A threonine, the first of a pair flanked by glycines, sits in a loop on the surface of the hydrogenase maturation protease from Halorhabdus. That surface was the target for a 68-residue minibinder. All structures and outcomes here were computed, with the effect of each edit inferred from a modelled complex rather than measured.

The target sequence: MTLFDEDESDVAVVGVGNAIMGDDGVGGRVIRALQDRADELTDGVRLSDAGTTGMLALEAMSDCERAIVVDAISADGEPGSIYRYEFTDGSFDGQAPPISMHDVSFCEGLSAGRNAYELPAEILVIGVEPARIELSVELSETVAERVPEIVDLILRELDREPVDESVVRA

The starting binder: PRLESLSYSEEALEEAVRLMKEAKITDKEAYFIQSVVEEGLYYNDSDPDKLDEANIELVKELISIIKN

Structure prediction before any mutation:
Amino acid sequence: MTLFDEDESDVAVVGVGNAIMGDDGVGGRVIRALQDRADELTDGVRLSDAGTTGMLALEAMSDCERAIVVDAISADGEPGSIYRYEFTDGSFDGQAPPISMHDVSFCEGLSAGRNAYELPAEILVIGVEPARIELSVELSETVAERVPEIVDLILRELDREPVDESVVRA
Amino acid sequence: PRLESLSYSEEALEEAVRLMKEAKITDKEAYFIQSVVEEGLYYNDSDPDKLDEANIELVKELISIIKN
């Protein structure tokens, strides 16, 4: 996978979910919101909207030091609730995320991907409790109101251990 | 930073939903259509503008198959 002379990515921010199924599209919407604020991102950040394709999500985070994944996760909470799960060394710290629309393929990909991809040592999953899953490109008002808050949370996470710019390592 | 995605523009997504609603595609059928379209995109290795046209054509074809 030899690519460019340009910046190499240290952190991947990956949105997953189905963009035509209402709140299941929140991951991609957060990625678009981050793209609109790209000048607030440090160098070495890659943004990716992987849709429902688990393999693309794994490729998007490959060779990065960290990944942040945004997904709609139903955990029987209040709609719009924001969840945080850490996946390190092949397991989630504390509790595994509850079932999401994509976690079967994603979880299988994490297990298989450890053999096929250079996965990040740290993967943070930000889940958002959906209010409505239906054929629509629109988020519910409840979830849409949380998007700016999720973006700010991600920007704060990205400020941890930044690399000044894409650097050539010795 | 660069955005890497499946090359769905917002306009293409809106058109896909419009076509599915017009054809009375159910939520389960919509998940199926989308998963097929996204899998096709992954293997086509296409660039954005042509992918939107191909996506919409595939959506129409799948709708036709579902509705006979």

In the starting model, the binder's N-terminal loop ran alongside target residues R46 to D49, and its first helix lay against target A19, I20 and L135 to V137. Its second helix stretched from target M21, past the threonine, T52, to L56 and E59.

The first variant combined S7N and S35P. Binder S7, in the loop, had no consistent partner, and S35, in the second helix, grazed target T52. Relative to the starting design, the pair made the predicted interaction stronger. P35 rested against T52, N7 brushed target R32 and Q35, and the loop traded contacts at its tip for hydrogen bonds from binder S5 and L6 to the backbone of target D49. Either edit could have been responsible, and both were kept in the running best.

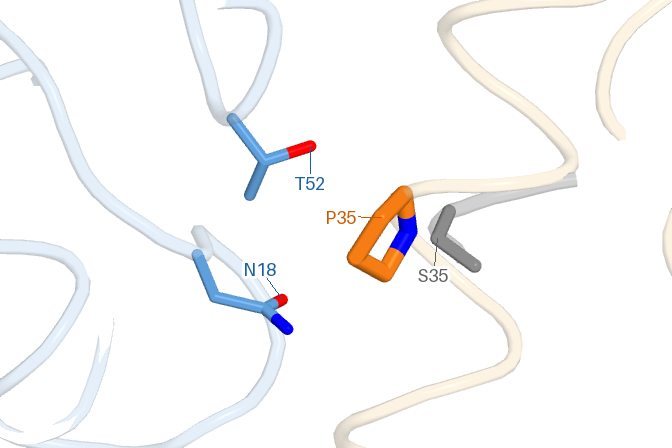
S35P beside target N18 and T52, with the old side chain gray, the new one orange and target residues blue. Dashes in these pictures mark polar contacts in a single prediction; the discussion ignores those that don't recur across predictions.

E38D shortened an acid in the second helix that touched target T52 and hydrogen-bonded to both its side chain and backbone. The predicted result was a gain. D38 preserved that bonding, although binder Y31 and Q34 lost contacts with target M101 and N18, respectively. Aspartate is less flexible than glutamate and may have held the same bonds at lower cost. It was carried forward.

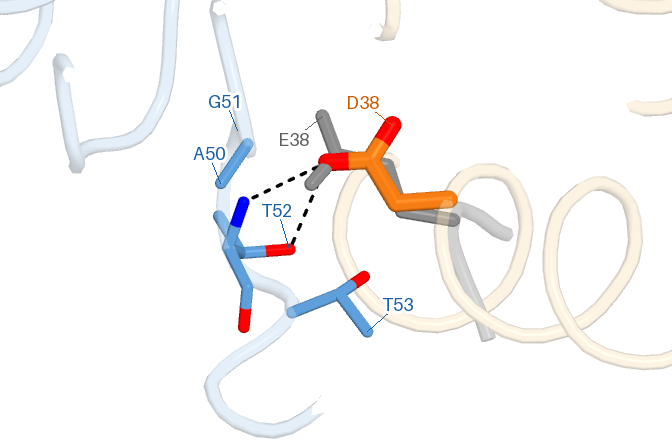
E38D with target A50, G51, T52 and T53.

Next came E39D, Y43F and N55Q. Binder E39 and Y43 only skimmed target T53 and M55, respectively, while N55, in the third helix, had no steady partner. With these edits, the model showed tighter binding. D39 hydrogen-bonded to T53 and F43 settled against M55, a natural match of nonpolar groups, while Q55 remained uninvolved. Credit could not be divided, and all three joined the running best.

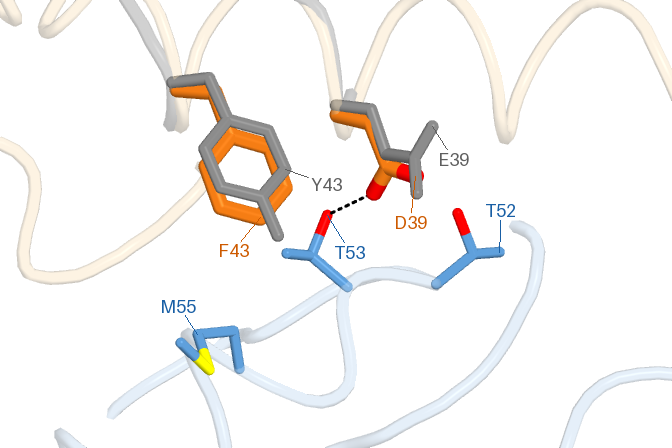
E39D and Y43F with target T52, T53 and M55.

L6Y, L13M and F43P altered three nonpolar positions. Binder L6 touched target A50 and L56 and paired its backbone with D49; L13, in the first helix, touched A19; and F43 touched M55. This variant was predicted to associate far less readily than the running best. Y6 retained only L56, M13 reached both A19 and I20, and P43 left M55. Lost backbone pairing and a proline within a helix were both plausible causes.

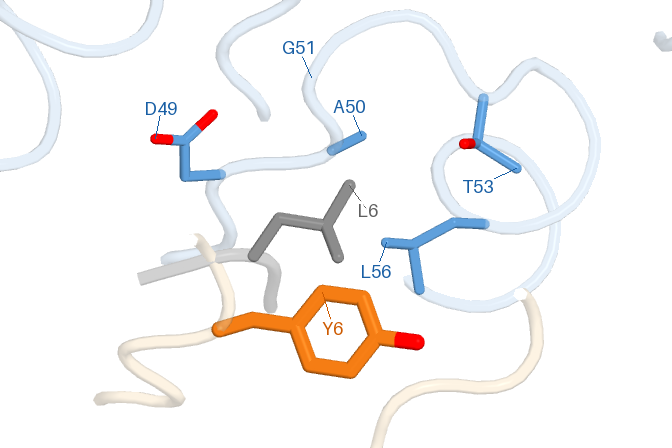
L6Y among target D49, A50, G51, T53 and L56.

N7D placed a charge where binder N7 lightly touched target R32, Q35 and D49. When it was introduced into the running best, predicted binding declined sharply. The model found no reliable placement for the binder. Repulsion from target D49 was a possible reason, but there were no contacts to confirm it.

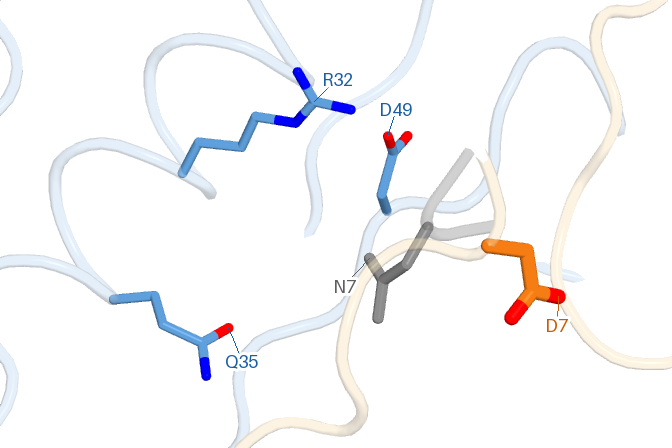
N7D near target R32, Q35 and D49.

P1A was paired with D38L. The binder's terminal proline grazed target E59, and D38 hydrogen-bonded to T52. Compared with the running best, these edits produced much looser predicted binding. The binder shifted, A1 met target L41, L38 merely brushed N18 and A19, and the loop lost its bonds to S48 and D49. Leucine's side chain cannot hydrogen-bond, which made D38L the likelier cause, though it was not tested alone.

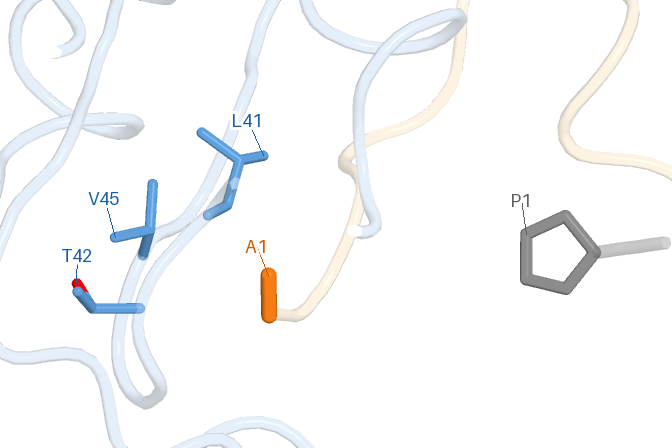
P1A with target L41, T42 and V45, the old binder laid onto the new pose.

Another variant carried S5I, L13N and D39Y. Binder S5 had bonded to the backbone of target D49, L13 had touched A19, and D39 had bonded to T53. Together, the edits made the modelled interaction far weaker. I5 and Y39 lacked those bonds, N13 lay against nonpolar target I20, and binder E4 lost its bond to S48. A loosened loop and a poorly matched amide may both have contributed.

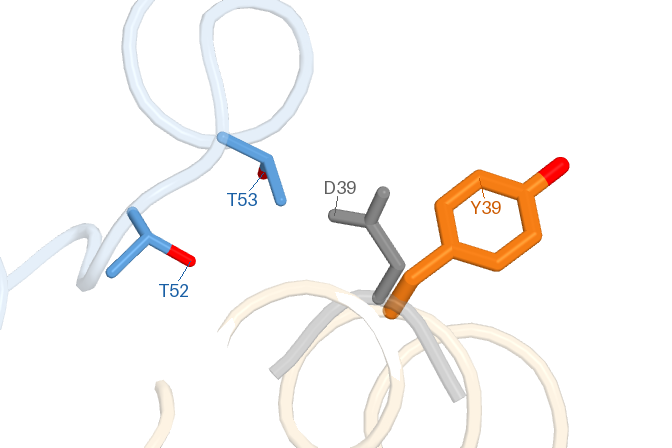
D39Y beside target T52 and T53.

Y31M removed a ring in the second helix that touched target M21 and H102 and hydrogen-bonded to N18 and H102. The prediction was essentially no change. M31 kept only the M21 contact, suggesting that the tyrosine's polar contacts added little overall. The running best retained Y31.

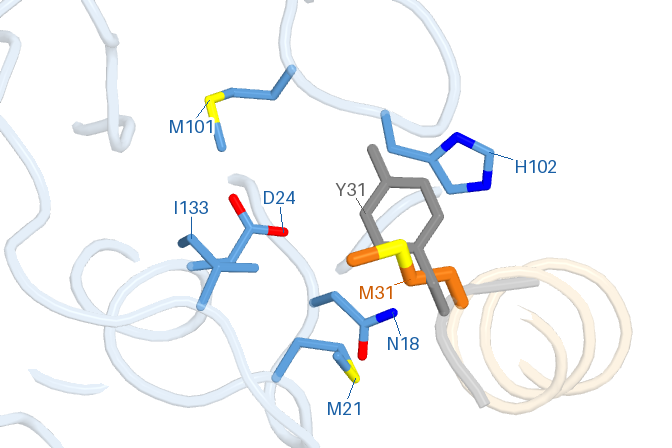
Y31M among target N18, M21, D24, M101, H102 and I133.

S5Y and D39N changed the binder residues bonded to target D49 and T53, respectively. With both in place, the model showed looser binding. Y5 lay against target L56, N39 touched T53 without bonding, and binder E4 and L6 lost their backbone bonds to S48 and D49. The bulky ring may have pried the loop away, though D39N could have shared the blame.

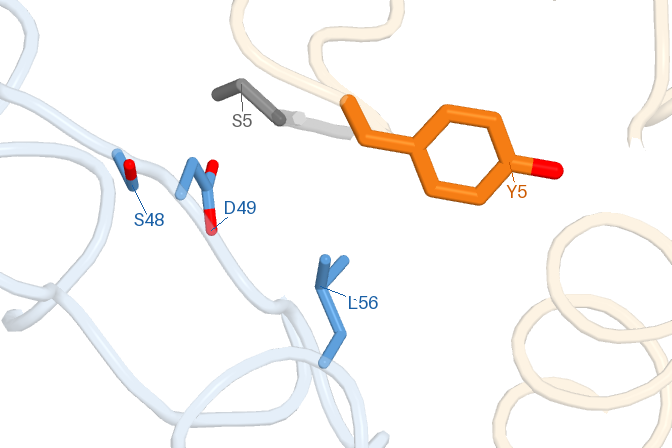
S5Y with target S48, D49 and L56.

L13F, I25V and D27V came together. Binder L13 touched target A19, I25 grazed L135 from a connecting loop, and D27, in the second helix, touched E134 and bonded to the backbone of L135. The target was predicted to associate with this variant far less readily. No dependable pose emerged, so the cause stayed uncertain, although valine's side chain could not have supplied the aspartate's hydrogen bond.

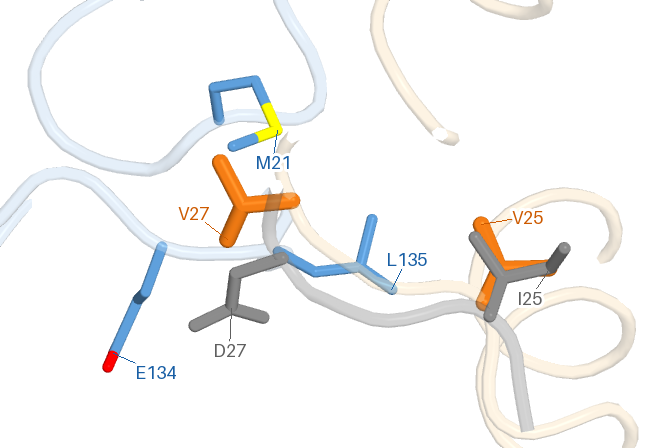
D27V and I25V near target M21, E134 and L135.

V17M, D27R and Q34V spanned the first two helices. Binder V17 nestled among target I20, L135, S136 and V137, D27 met E134 and L135, and Q34 touched N18 and I20. When these edits were introduced, predicted binding fell steeply. Again the model could not place the binder with confidence. Longer side chains may have crowded the L135 loop, but no single edit could be blamed.

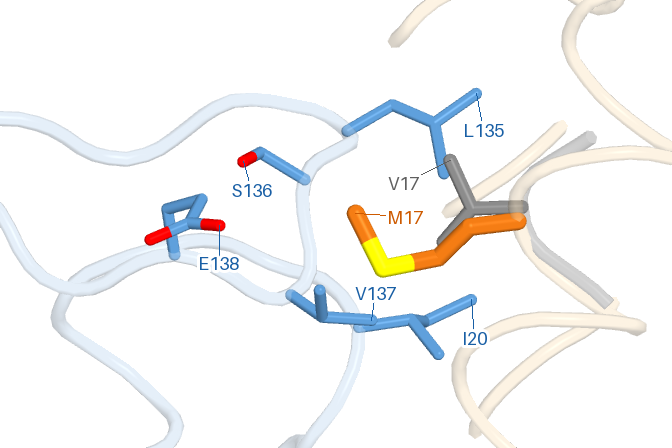
V17M with target I20, L135, S136, V137 and E138, the variant laid onto the earlier design's pose.

Y31F and Y42H replaced two tyrosines in the second helix. Binder Y31 met target N18, M21 and H102, while Y42 covered T53, M55 and L56 and bonded to E59. The pair produced looser computed binding than the running best. F31 lost H102, whereas H42 kept all the tyrosine's partners. Since Y31M had shed H102 harmlessly, suspicion fell on the smaller, more polar histidine, although the contacts did not explain the loss.

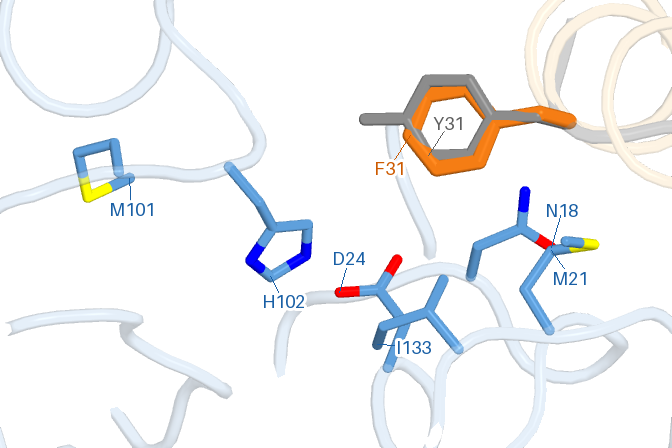
Y31F among target N18, M21, D24, M101, H102 and I133.

L6R, L13I and Y42N followed. Binder L6 had engaged target D49, A50 and L56, L13 had touched A19, and Y42 had met T53, M55, L56 and E59. The edits made the predicted interaction much weaker. The pose shifted, R6 and I13 made only glancing contacts, and N42 had no steady partner. Both L6 and Y42 had covered target L56, and polar replacements probably suited that greasy patch poorly.

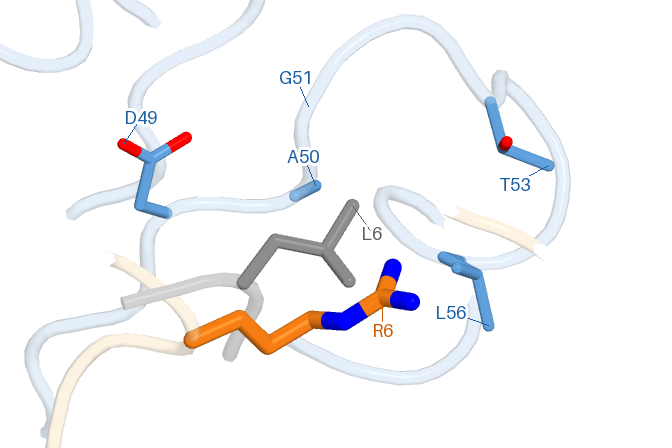
L6R with target D49, A50, G51, T53 and L56.

S5D and L13F revisited binder S5, bonded to the backbone of target D49, and L13, resting on A19. The prediction was a loss. D5 touched S48 and D49 without the hydrogen bond, F13 touched A19 and I20, and binder Y42 lost target M55. As with the other replacements of S5, the missing bond offered an explanation, here perhaps compounded by neighbouring acids, but L13F could not be cleared.

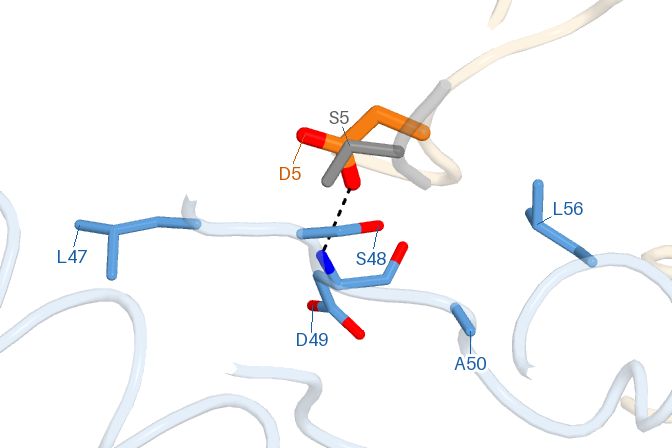
S5D beside target L47, S48, D49, A50 and L56.

L3Y enlarged a binder loop residue that only brushed target L56. With this edit alone, the model showed far looser binding. Y3 lay against target R46 instead. That switch did not explain so large a drop, but it showed that a lightly engaged position could still be sensitive.

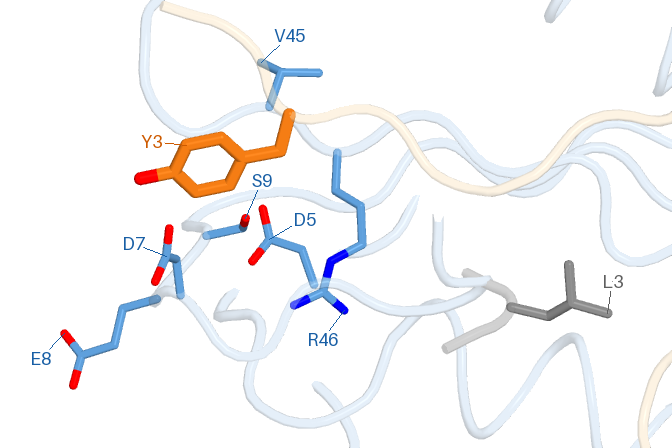
L3Y with target D5, D7, E8, S9, V45 and R46, the old binder laid onto the new pose.

A30M lengthened a small residue in the second helix that sat against target L135. This variant was predicted to associate far less readily than the running best. M30 touched both M21 and L135, but binder D27 lost its hold on target E134 and L135, and Y31 lost its packing with H102. The larger side chain apparently wedged its neighbours away.

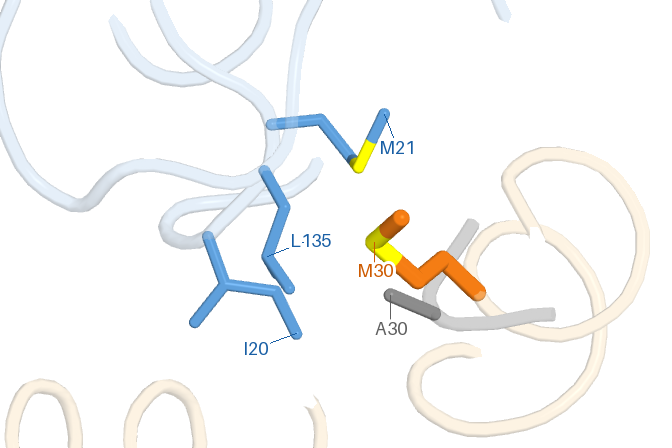
A30M among target I20, M21 and L135.

P35F, D39I and F43M ran along one face of the second helix, where the old residues met target T52, T53 and M55, respectively. When they were introduced, predicted binding held about steady. F35 still touched T52, I39 exchanged the T53 bond for contact with M55, and M43 only skimmed M55. New nonpolar contact may have offset the lost bond, which therefore did not look essential. The edits were not kept.

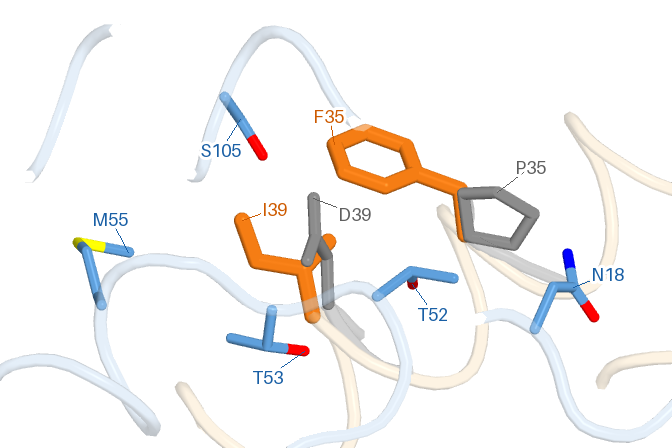
P35F and D39I with target N18, T52, T53, M55 and S105.

N7R, P35M and F43Y changed binder N7, which brushed target R32, Q35 and D49, along with P35 at T52 and F43 at M55. Compared with the running best, they produced roughly equivalent predicted binding. R7 still grazed R32 and Q35, while M35 and Y43 kept their predecessors' partners. These positions seemed to accept some variety, and the running best stayed in place.

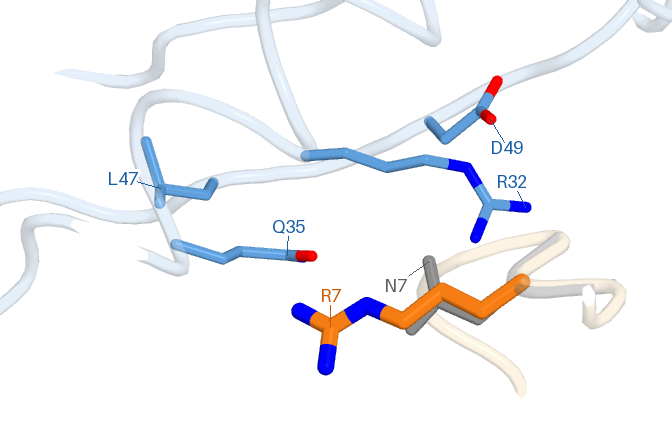
N7R near target R32, Q35, L47 and D49.

The overall best design carried S7N, S35P, E38D, E39D, Y43F and N55Q. It was predicted to bind far better than the start, with a confidently modelled interface.

Its sequence: PRLESLNYSEEALEEAVRLMKEAKITDKEAYFIQPVVDDGLYFNDSDPDKLDEAQIELVKELISIIKN

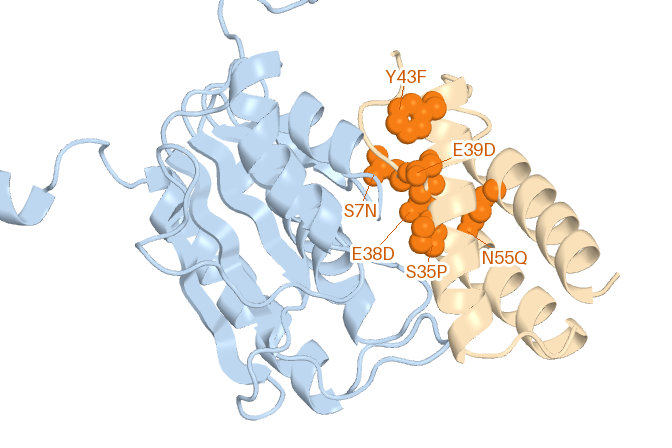
The whole final complex, with the target pale blue, the binder pale orange and side chains that differ from the start as orange spheres.

For this target, the predictions favored a binder loop hydrogen-bonded along target S48 and D49, with a small polar serine at binder position 5 and leucine at 6. They favored a short acid at 38 to grip target T52, and tyrosine at 42 to cover M55 and L56 while reaching E59. At target I20 and the L135 loop, the best model used nonpolar L13, V17 and M20, a small A30, and hydrogen bonds from K21 and D27. Of these binder preferences, only those at 30 and 38 were isolated by single edits.

Binder position 31 accepted methionine, and 35, 39 and 43 tolerated other largely nonpolar side chains in combination. The clearest things to avoid were aspartate at 7, tyrosine at 3 and methionine's bulk at 30. Every variant that replaced S5, L6, L13, D27 or Y42 also fared worse in the predictions, though always alongside other edits.